The target is a bacterial HTH LytTR-type domain-containing protein.

Target sequence: MARLLAPASTAPAAPPLRWIRASSGELTHQVPVDQVLYFQADDKYTVVRTAQAEHLIRTPILELAAQLDPQQFQQVHRSTLVNLAALAGTRRDEASRLWLRLHGVAQELPVSRAYVHLFRAM

Starting minibinder: GLDEFLDALEADPELMRRFYEAEMLLDRAENARVLKELGFEDFIETFLEMMKDDDEDYEAEKRRNQ

Predicted complex (target, then binder):
């Protein structure tokens, strides 16, 4: 059974999203979920970051979290879902704030202190 | 402190679920209630300041990238 008794699914068994559809003017991008490095809230929009580009969608982070595979995407900030397959490592700065390093992009992502326990050394 | 709170939160799946749903909704009153229920009432003010600072740093970083 692919469905776990844990909170892997709290809703009826709708399959996780496979694609993100992002419109820019008359152009629509169909972005495979596997290519998304992270989702980030930005005022009225959610940024969908791939290695090649950023796309904008109107779907809020909370709604995305409910529709994505929780074993693939992890919330690390109230405003950020990260693809765990994209995670290259972590870094602490001089103030002991935790940052995520990702494959394919130079941008590091801050981890809210409410989520730091997810990244404890094994 | 923070580490003790997060450890306590992980040990209580129901409160953990309540806490992170409230976090995503920016429901700080509910975040504070969970802290109090776990025995961390004296830590509430410090925790809320941490979350405010984390949100402000996030917003400032976004503006620098625009």
């Amino acid at each position: 059974m692919a469905r776990l008794l844990a909170p892997a699914s709290t809703a009826p068994a709708a399959p996780p999203l496979r694609w993100i559809r992002a419109s820019s003017g008359e152009l629509t991008h169909q972005v495979p979920v596997d290519q998304v490095l992270y989702f980030q809230a930005d005022d009225k929009y959610t940024v969908v970051r791939t290695a090649q580009a950023e796309h904008l969608i109107r779907t809020p982070i909370l709604e995305l979290a409910a529709q994505l595979d929780p074993q693939q995407f992890q919330q690390v900030h109230r405003s950020t879902l990260v693809n765990l397959a994209a995670l290259a490592g972590t870094r602490r700065d001089e103030a002991s704030r935790l940052w995520l390093r990702l494959h394919g992009v130079a941008q590091e992502l801050p981890v809210s202190r409410a989520y730091v326990h997810l990244f404890r050394a094994m | 402190g923070l580490d003790e709170f997060l450890d306590a939160l992980e040990a209580d799946p129901e409160l953990m679920r309540r806490f992170y749903e409230a976090e995503m909704l920016l429901d700080r009153a509910e975040n504070a209630r969970v802290l109090k229920e776990l025995g961390f009432e004296d830590f509430i003010e410090t925790f809320l300041e941490m979350m405010k600072d984390d949100d402000e740093d996030y917003e400032a970083e976004k503006r620098r990238n625009q």

Every structure and outcome here comes from computation, not from laboratory measurement.

What is the net effect on predicted binding when the starting design takes L26N? A gain, and the change is kept. In a binder loop, Asn26 rests against the target's Arg78 as leucine did, and a polar amide may suit that charged neighbor better. The binder's Met24 also gains contact with target Ile61 and Ala65, though its Tyr20 and Lys62 lose some packing.

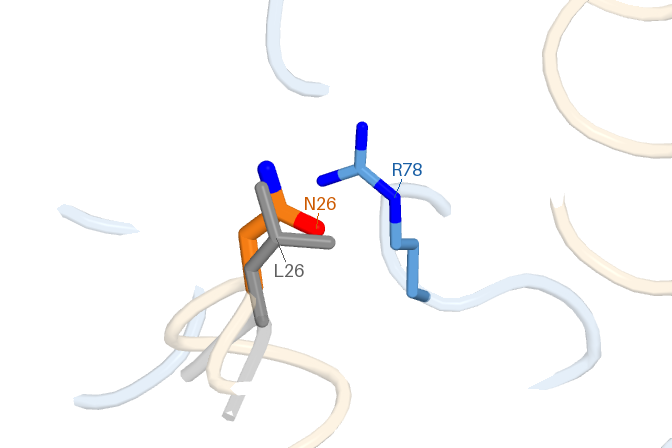
L26N beside Arg78, with the old side chain gray, the new one orange and target residues blue. Dashes in these pictures mark polar contacts in a single prediction; some don't hold up in repeat predictions, and the text doesn't count them.

What is the expected binding outcome of E23D/Y58F? Probably improved binding, so both changes carry forward. In the binder's second helix, the shorter Asp23 still touches target Arg78 and Tyr115 and hydrogen-bonds to the latter. In the fourth helix, Phe58 gives up tyrosine's hydrogen bond to the target's Ala41 backbone but stays against Gln40, His77, Ser79 and Pro110. The binder's Asp53 gains a salt bridge to target Arg113. Neither change can be credited alone.

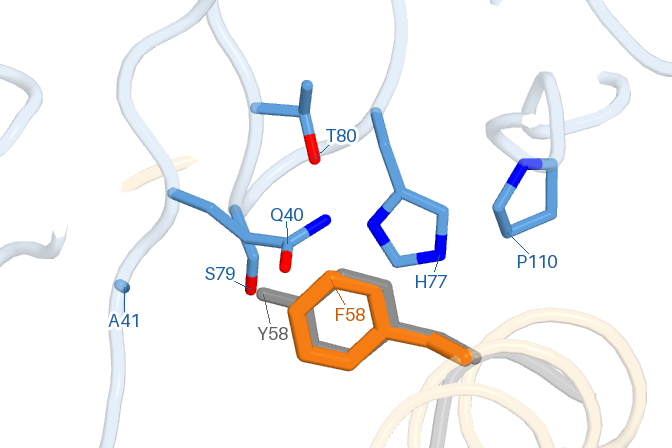
Y58F among target Gln40, Ala41, His77, Ser79 and Pro110.

Where does the D54Y variant stand in predicted binding relative to the best design so far? Far behind. Asp54, in the binder's fourth helix, forms salt bridges with target Arg97 and Arg113 and hydrogen bonds with Ser112 and the backbones of His77 and Arg113. With tyrosine, no reliable bound arrangement emerges. A bulky neutral ring presumably cannot replace a small acid in this network.

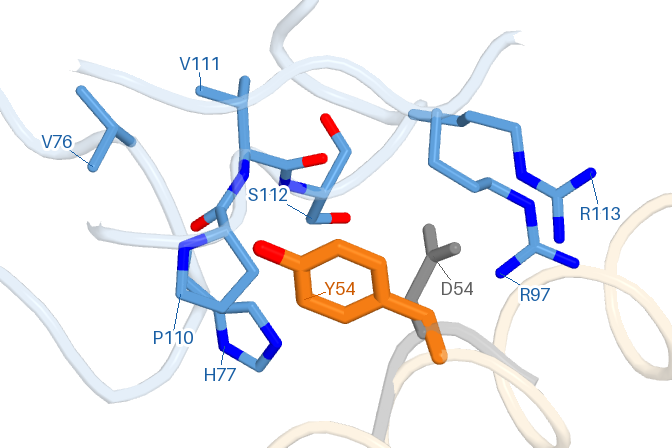
D54Y laid onto the earlier design's pose, near target His77, Arg97, Ser112 and Arg113.

What happens to predicted binding when the binder carries E10D? It probably stays level, and Glu10 remains. This first-helix residue touches the target's His117 and hydrogen-bonds to it. The shorter aspartate loses the packing but keeps the bond, which appears to be enough.

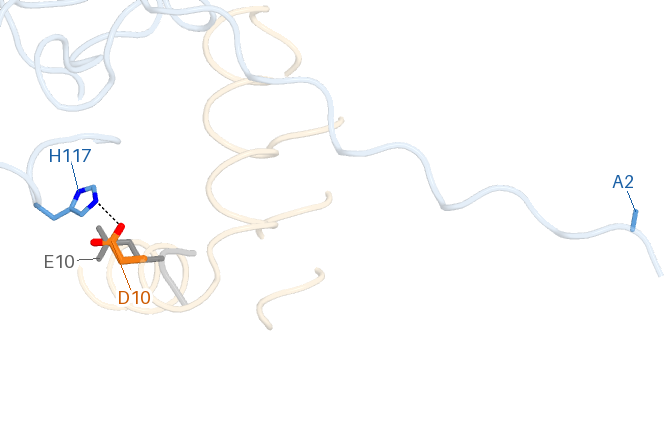
E10D with target His117 and Ala2.

Would swapping the best design so far for the K62L variant improve predicted binding? No, it is a sideways move, and Lys62 stays. Leucine, near the end of the binder's fourth helix, still touches target Asp42 but cannot form lysine's salt bridge with it. That charge pair seems to add little.

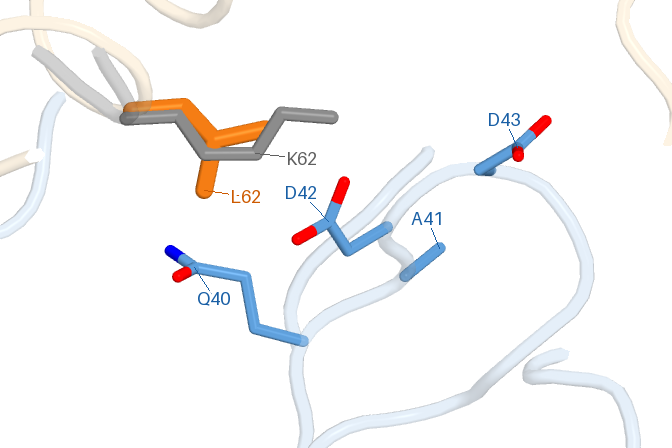
K62L near target Gln40, Ala41, Asp42 and Asp43.

In predicted binding, is D57N an improvement or a regression over the best design so far? An improvement, and it is adopted. In the binder's fourth helix, Asp57 forms a salt bridge with target Arg97, whereas neutral Asn57 lies against both Arg97 and Trp99. The binder's Asp54 also loses its bridge to Arg97. Close contact with the arginine and tryptophan may be worth more here than charge pairing.

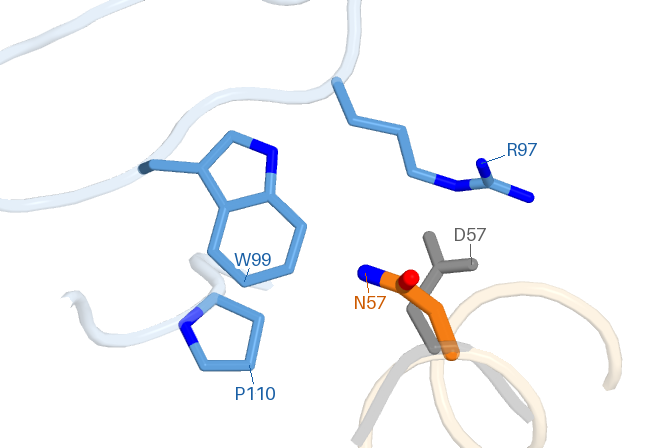
D57N with target Arg97, Trp99 and Pro110.

What net effect on binding is predicted for F19Y? A loss. Phe19, in the binder's second helix, only grazes the target's Ala114. Tyrosine makes fuller contact, but the binder's Tyr20 loses its packing on Ala114, and its Asp23 no longer packs against target Tyr115. The added hydroxyl may unsettle these neighbors.

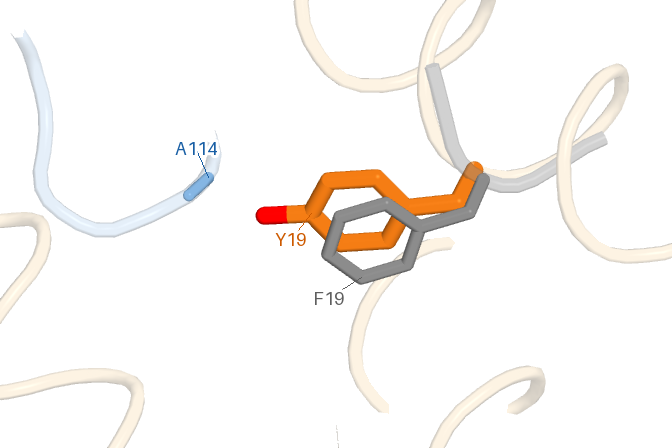
F19Y beside target Ala114.

What binding outcome is expected from D53S? Probably no difference, so Asp53 is retained. From the binder's fourth helix, it forms salt bridges with target Arg97 and Arg113. Serine offers just a hydrogen bond to Arg97, but the binder's Asp54 regains its bridge to that arginine, which may compensate.

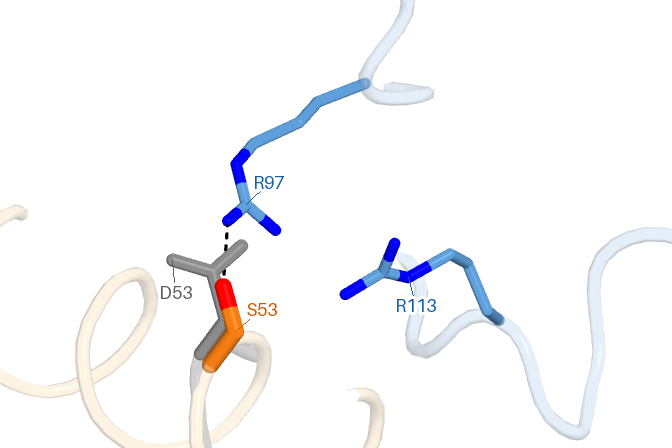
D53S with target Arg97 and Arg113.

Where does L6Y place in predicted binding against the best design so far? A long way behind. Tyr6, in the binder's first helix, touches target Ala114 and His117 just as leucine does. Elsewhere, however, the binder loses contacts from Asp3 to target Arg120, Glu10 to His117 and Met24 to Ile61. The larger ring may push the binder out of its close fit.

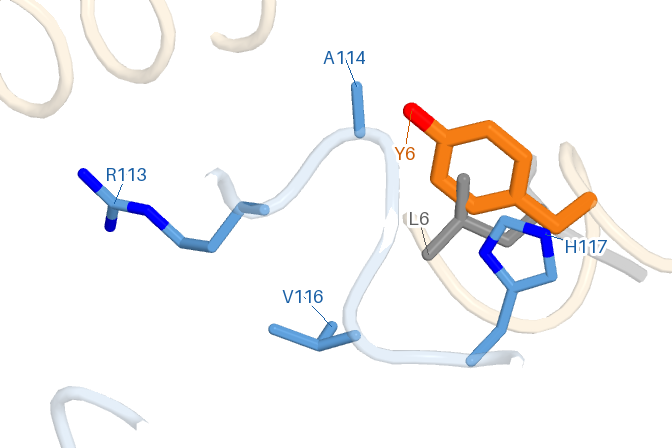
L6Y near target Arg113, Ala114, Val116 and His117.

What happens to modelled binding when the binder carries L2F/L25V? It probably deteriorates sharply. In the first helix, Phe2 keeps leucine's contact with target Arg113 and adds Ala114. In the second, the shorter Val25 scarcely reaches target Leu62, which Leu25 rests against. The binder's Asp3, Met24 and Met51 also lose contacts with target Arg120, Ile61 and Arg113, respectively. Crowding at one site or a gap at the other could be responsible, and this variant cannot separate them.

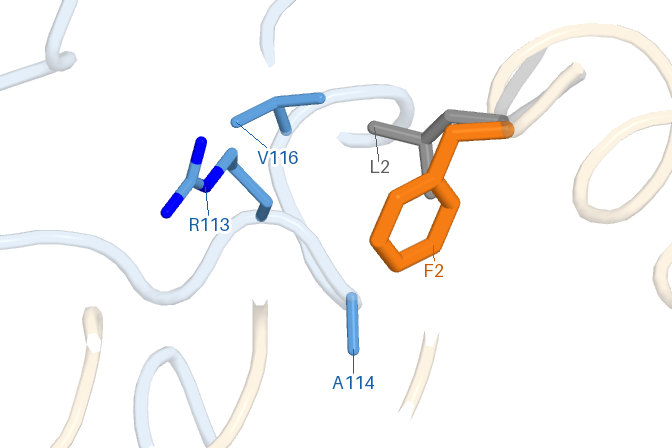
L2F near target Arg113, Ala114 and Val116.

Would moving to the D7N variant improve predicted binding? No, it comes out about even and is not kept. Asp7, in the binder's first helix, forms a salt bridge with target Arg120, while asparagine finds no lasting partner. The binder's Asp3 loses its bridge to Arg120 too, so these pairings look dispensable.

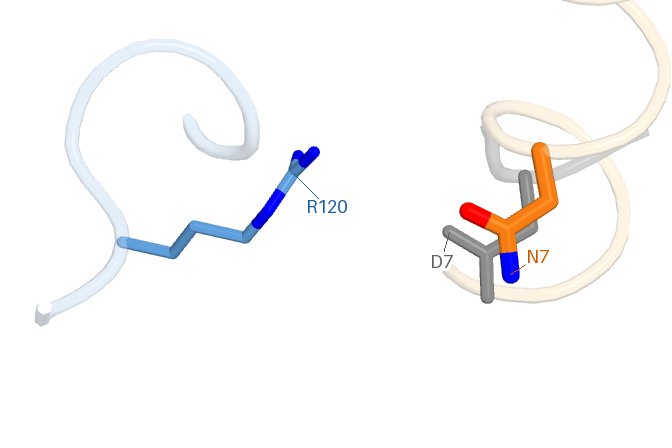
D7N with target Arg120.

Is D23N an improvement or a regression in predicted binding? Neither, and Asp23 stays. Asparagine at this second-helix position loses the packing against target Arg78 and Tyr115 but preserves the hydrogen bond to Tyr115. Glutamate, aspartate and asparagine all make that bond, and a negative charge appears unnecessary.

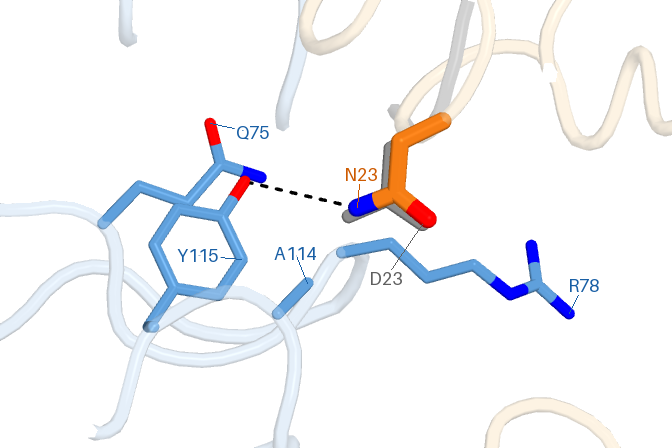
D23N among target Gln75, Arg78, Ala114 and Tyr115.

What is the net effect on predicted binding of E10D, now in the design that carries Asn57? Essentially none, and Glu10 remains. Here the binder's glutamate only leans on target His117, and aspartate trades that contact for a hydrogen bond. Either acid seems to serve.

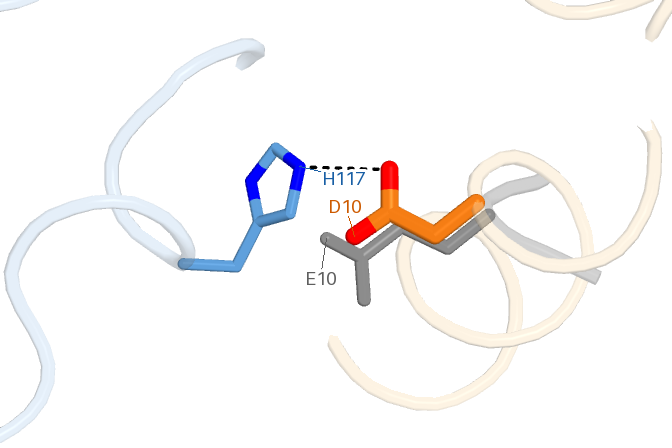
E10D beside target His117.

What is the expected binding outcome of F58H? Probably diminished binding. Phe58, in the binder's fourth helix, sits against target Gln40, His77 and Ser79. Histidine hydrogen-bonds to Gln40 and Ser79 and touches Gln40, His77 and Pro110, while the binder's Asn65 loses contact with target Gln107. Since tyrosine and phenylalanine are both accommodated, the site may prefer a larger, less polar ring to extra hydrogen bonds.

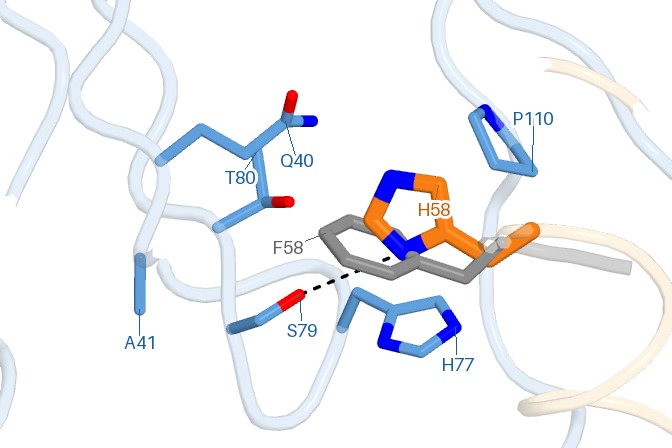
F58H among target Gln40, His77, Ser79 and Pro110.

Where does R64F stand in predicted binding relative to the best design so far? Behind it. Arg64, near the end of the binder's fourth helix, just brushes target Trp99, and phenylalanine makes no consistent contact with the target. The binder's Asn65 again parts from target Gln107, but such sparse contacts do not clearly explain the loss.

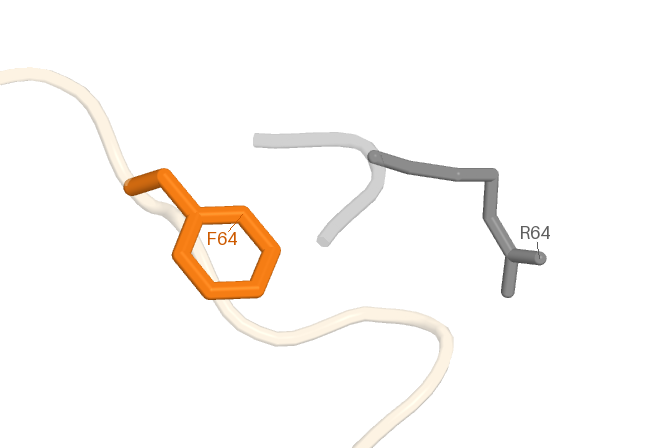
R64F with the old binder laid onto the new pose and no target residue close enough to be drawn.

What happens to predicted binding when the binder carries L6K/D54R? It probably deteriorates badly, and no dependable bound arrangement is found. Lys6 puts a charge where the binder's leucine meets target Ala114 and His117. Arg54 puts a long, positive side chain where the binder's aspartate engages target Ser112 and Arg113, plausibly repelling that arginine. Either change could be the cause, as both positions also fare poorly with tyrosine.

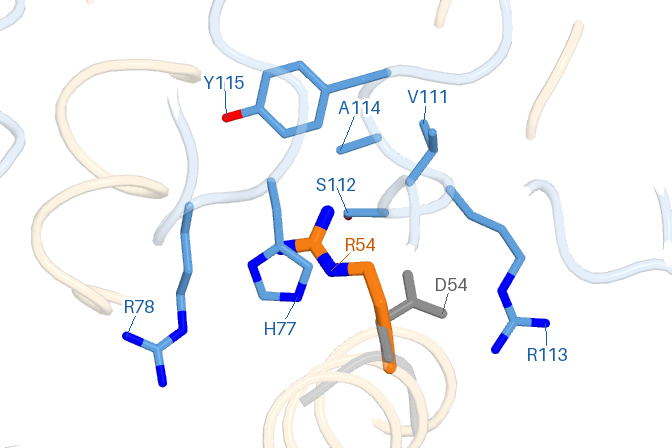
D54R laid onto the earlier design's pose, near target His77, Arg78, Ser112 and Arg113.

The best design overall carries E23D/L26N/D57N/Y58F. It is predicted to bind far better than the starting design, with a confidently modelled interface.

Final sequence: GLDEFLDALEADPELMRRFYEADMLNDRAENARVLKELGFEDFIETFLEMMKDDDENFEAEKRRNQ

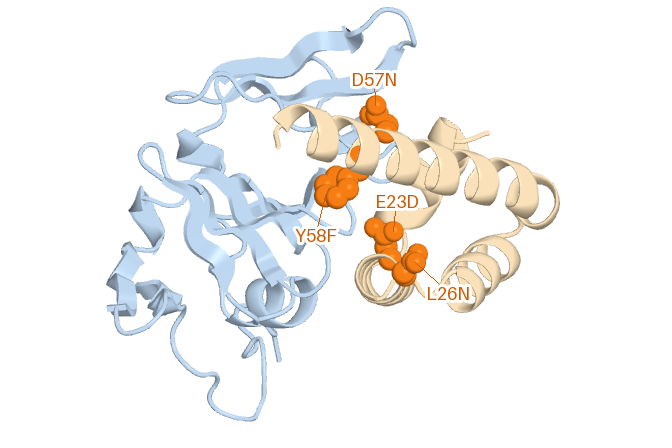
The final complex, with the target pale blue, the binder pale orange and side chains that differ from the start shown as orange spheres.

Against this target, the predictions favor a binder that fits closely around the target's stretch from Ser112 to His117. They point most strongly to a small acid at binder position 54, facing Ser112 and Arg113, and a compact hydrophobic side chain at position 6, facing Ala114 and His117. The binder's Leu2, Tyr20, Met50 and Met51 also line this stretch, while its Met24 and Leu25 cover target Leu62, though none of these is tested alone.

The predictions also favor neutral amides at binder position 26, beside target Arg78, and position 57, beside Arg97 and Trp99. Position 58 suits a phenylalanine-sized ring against target Gln40, His77 and Ser79. Binder positions 10 and 23 accept several polar side chains, and the salt bridges from 7, 53 and 62 can each go at little predicted cost.

The changes to avoid, by these predictions, are bulky rings at binder position 6 or 54, positive charges at both, and the L2F/L25V pair. Tyrosine at 19, histidine at 58 and phenylalanine at 64 bring smaller predicted losses.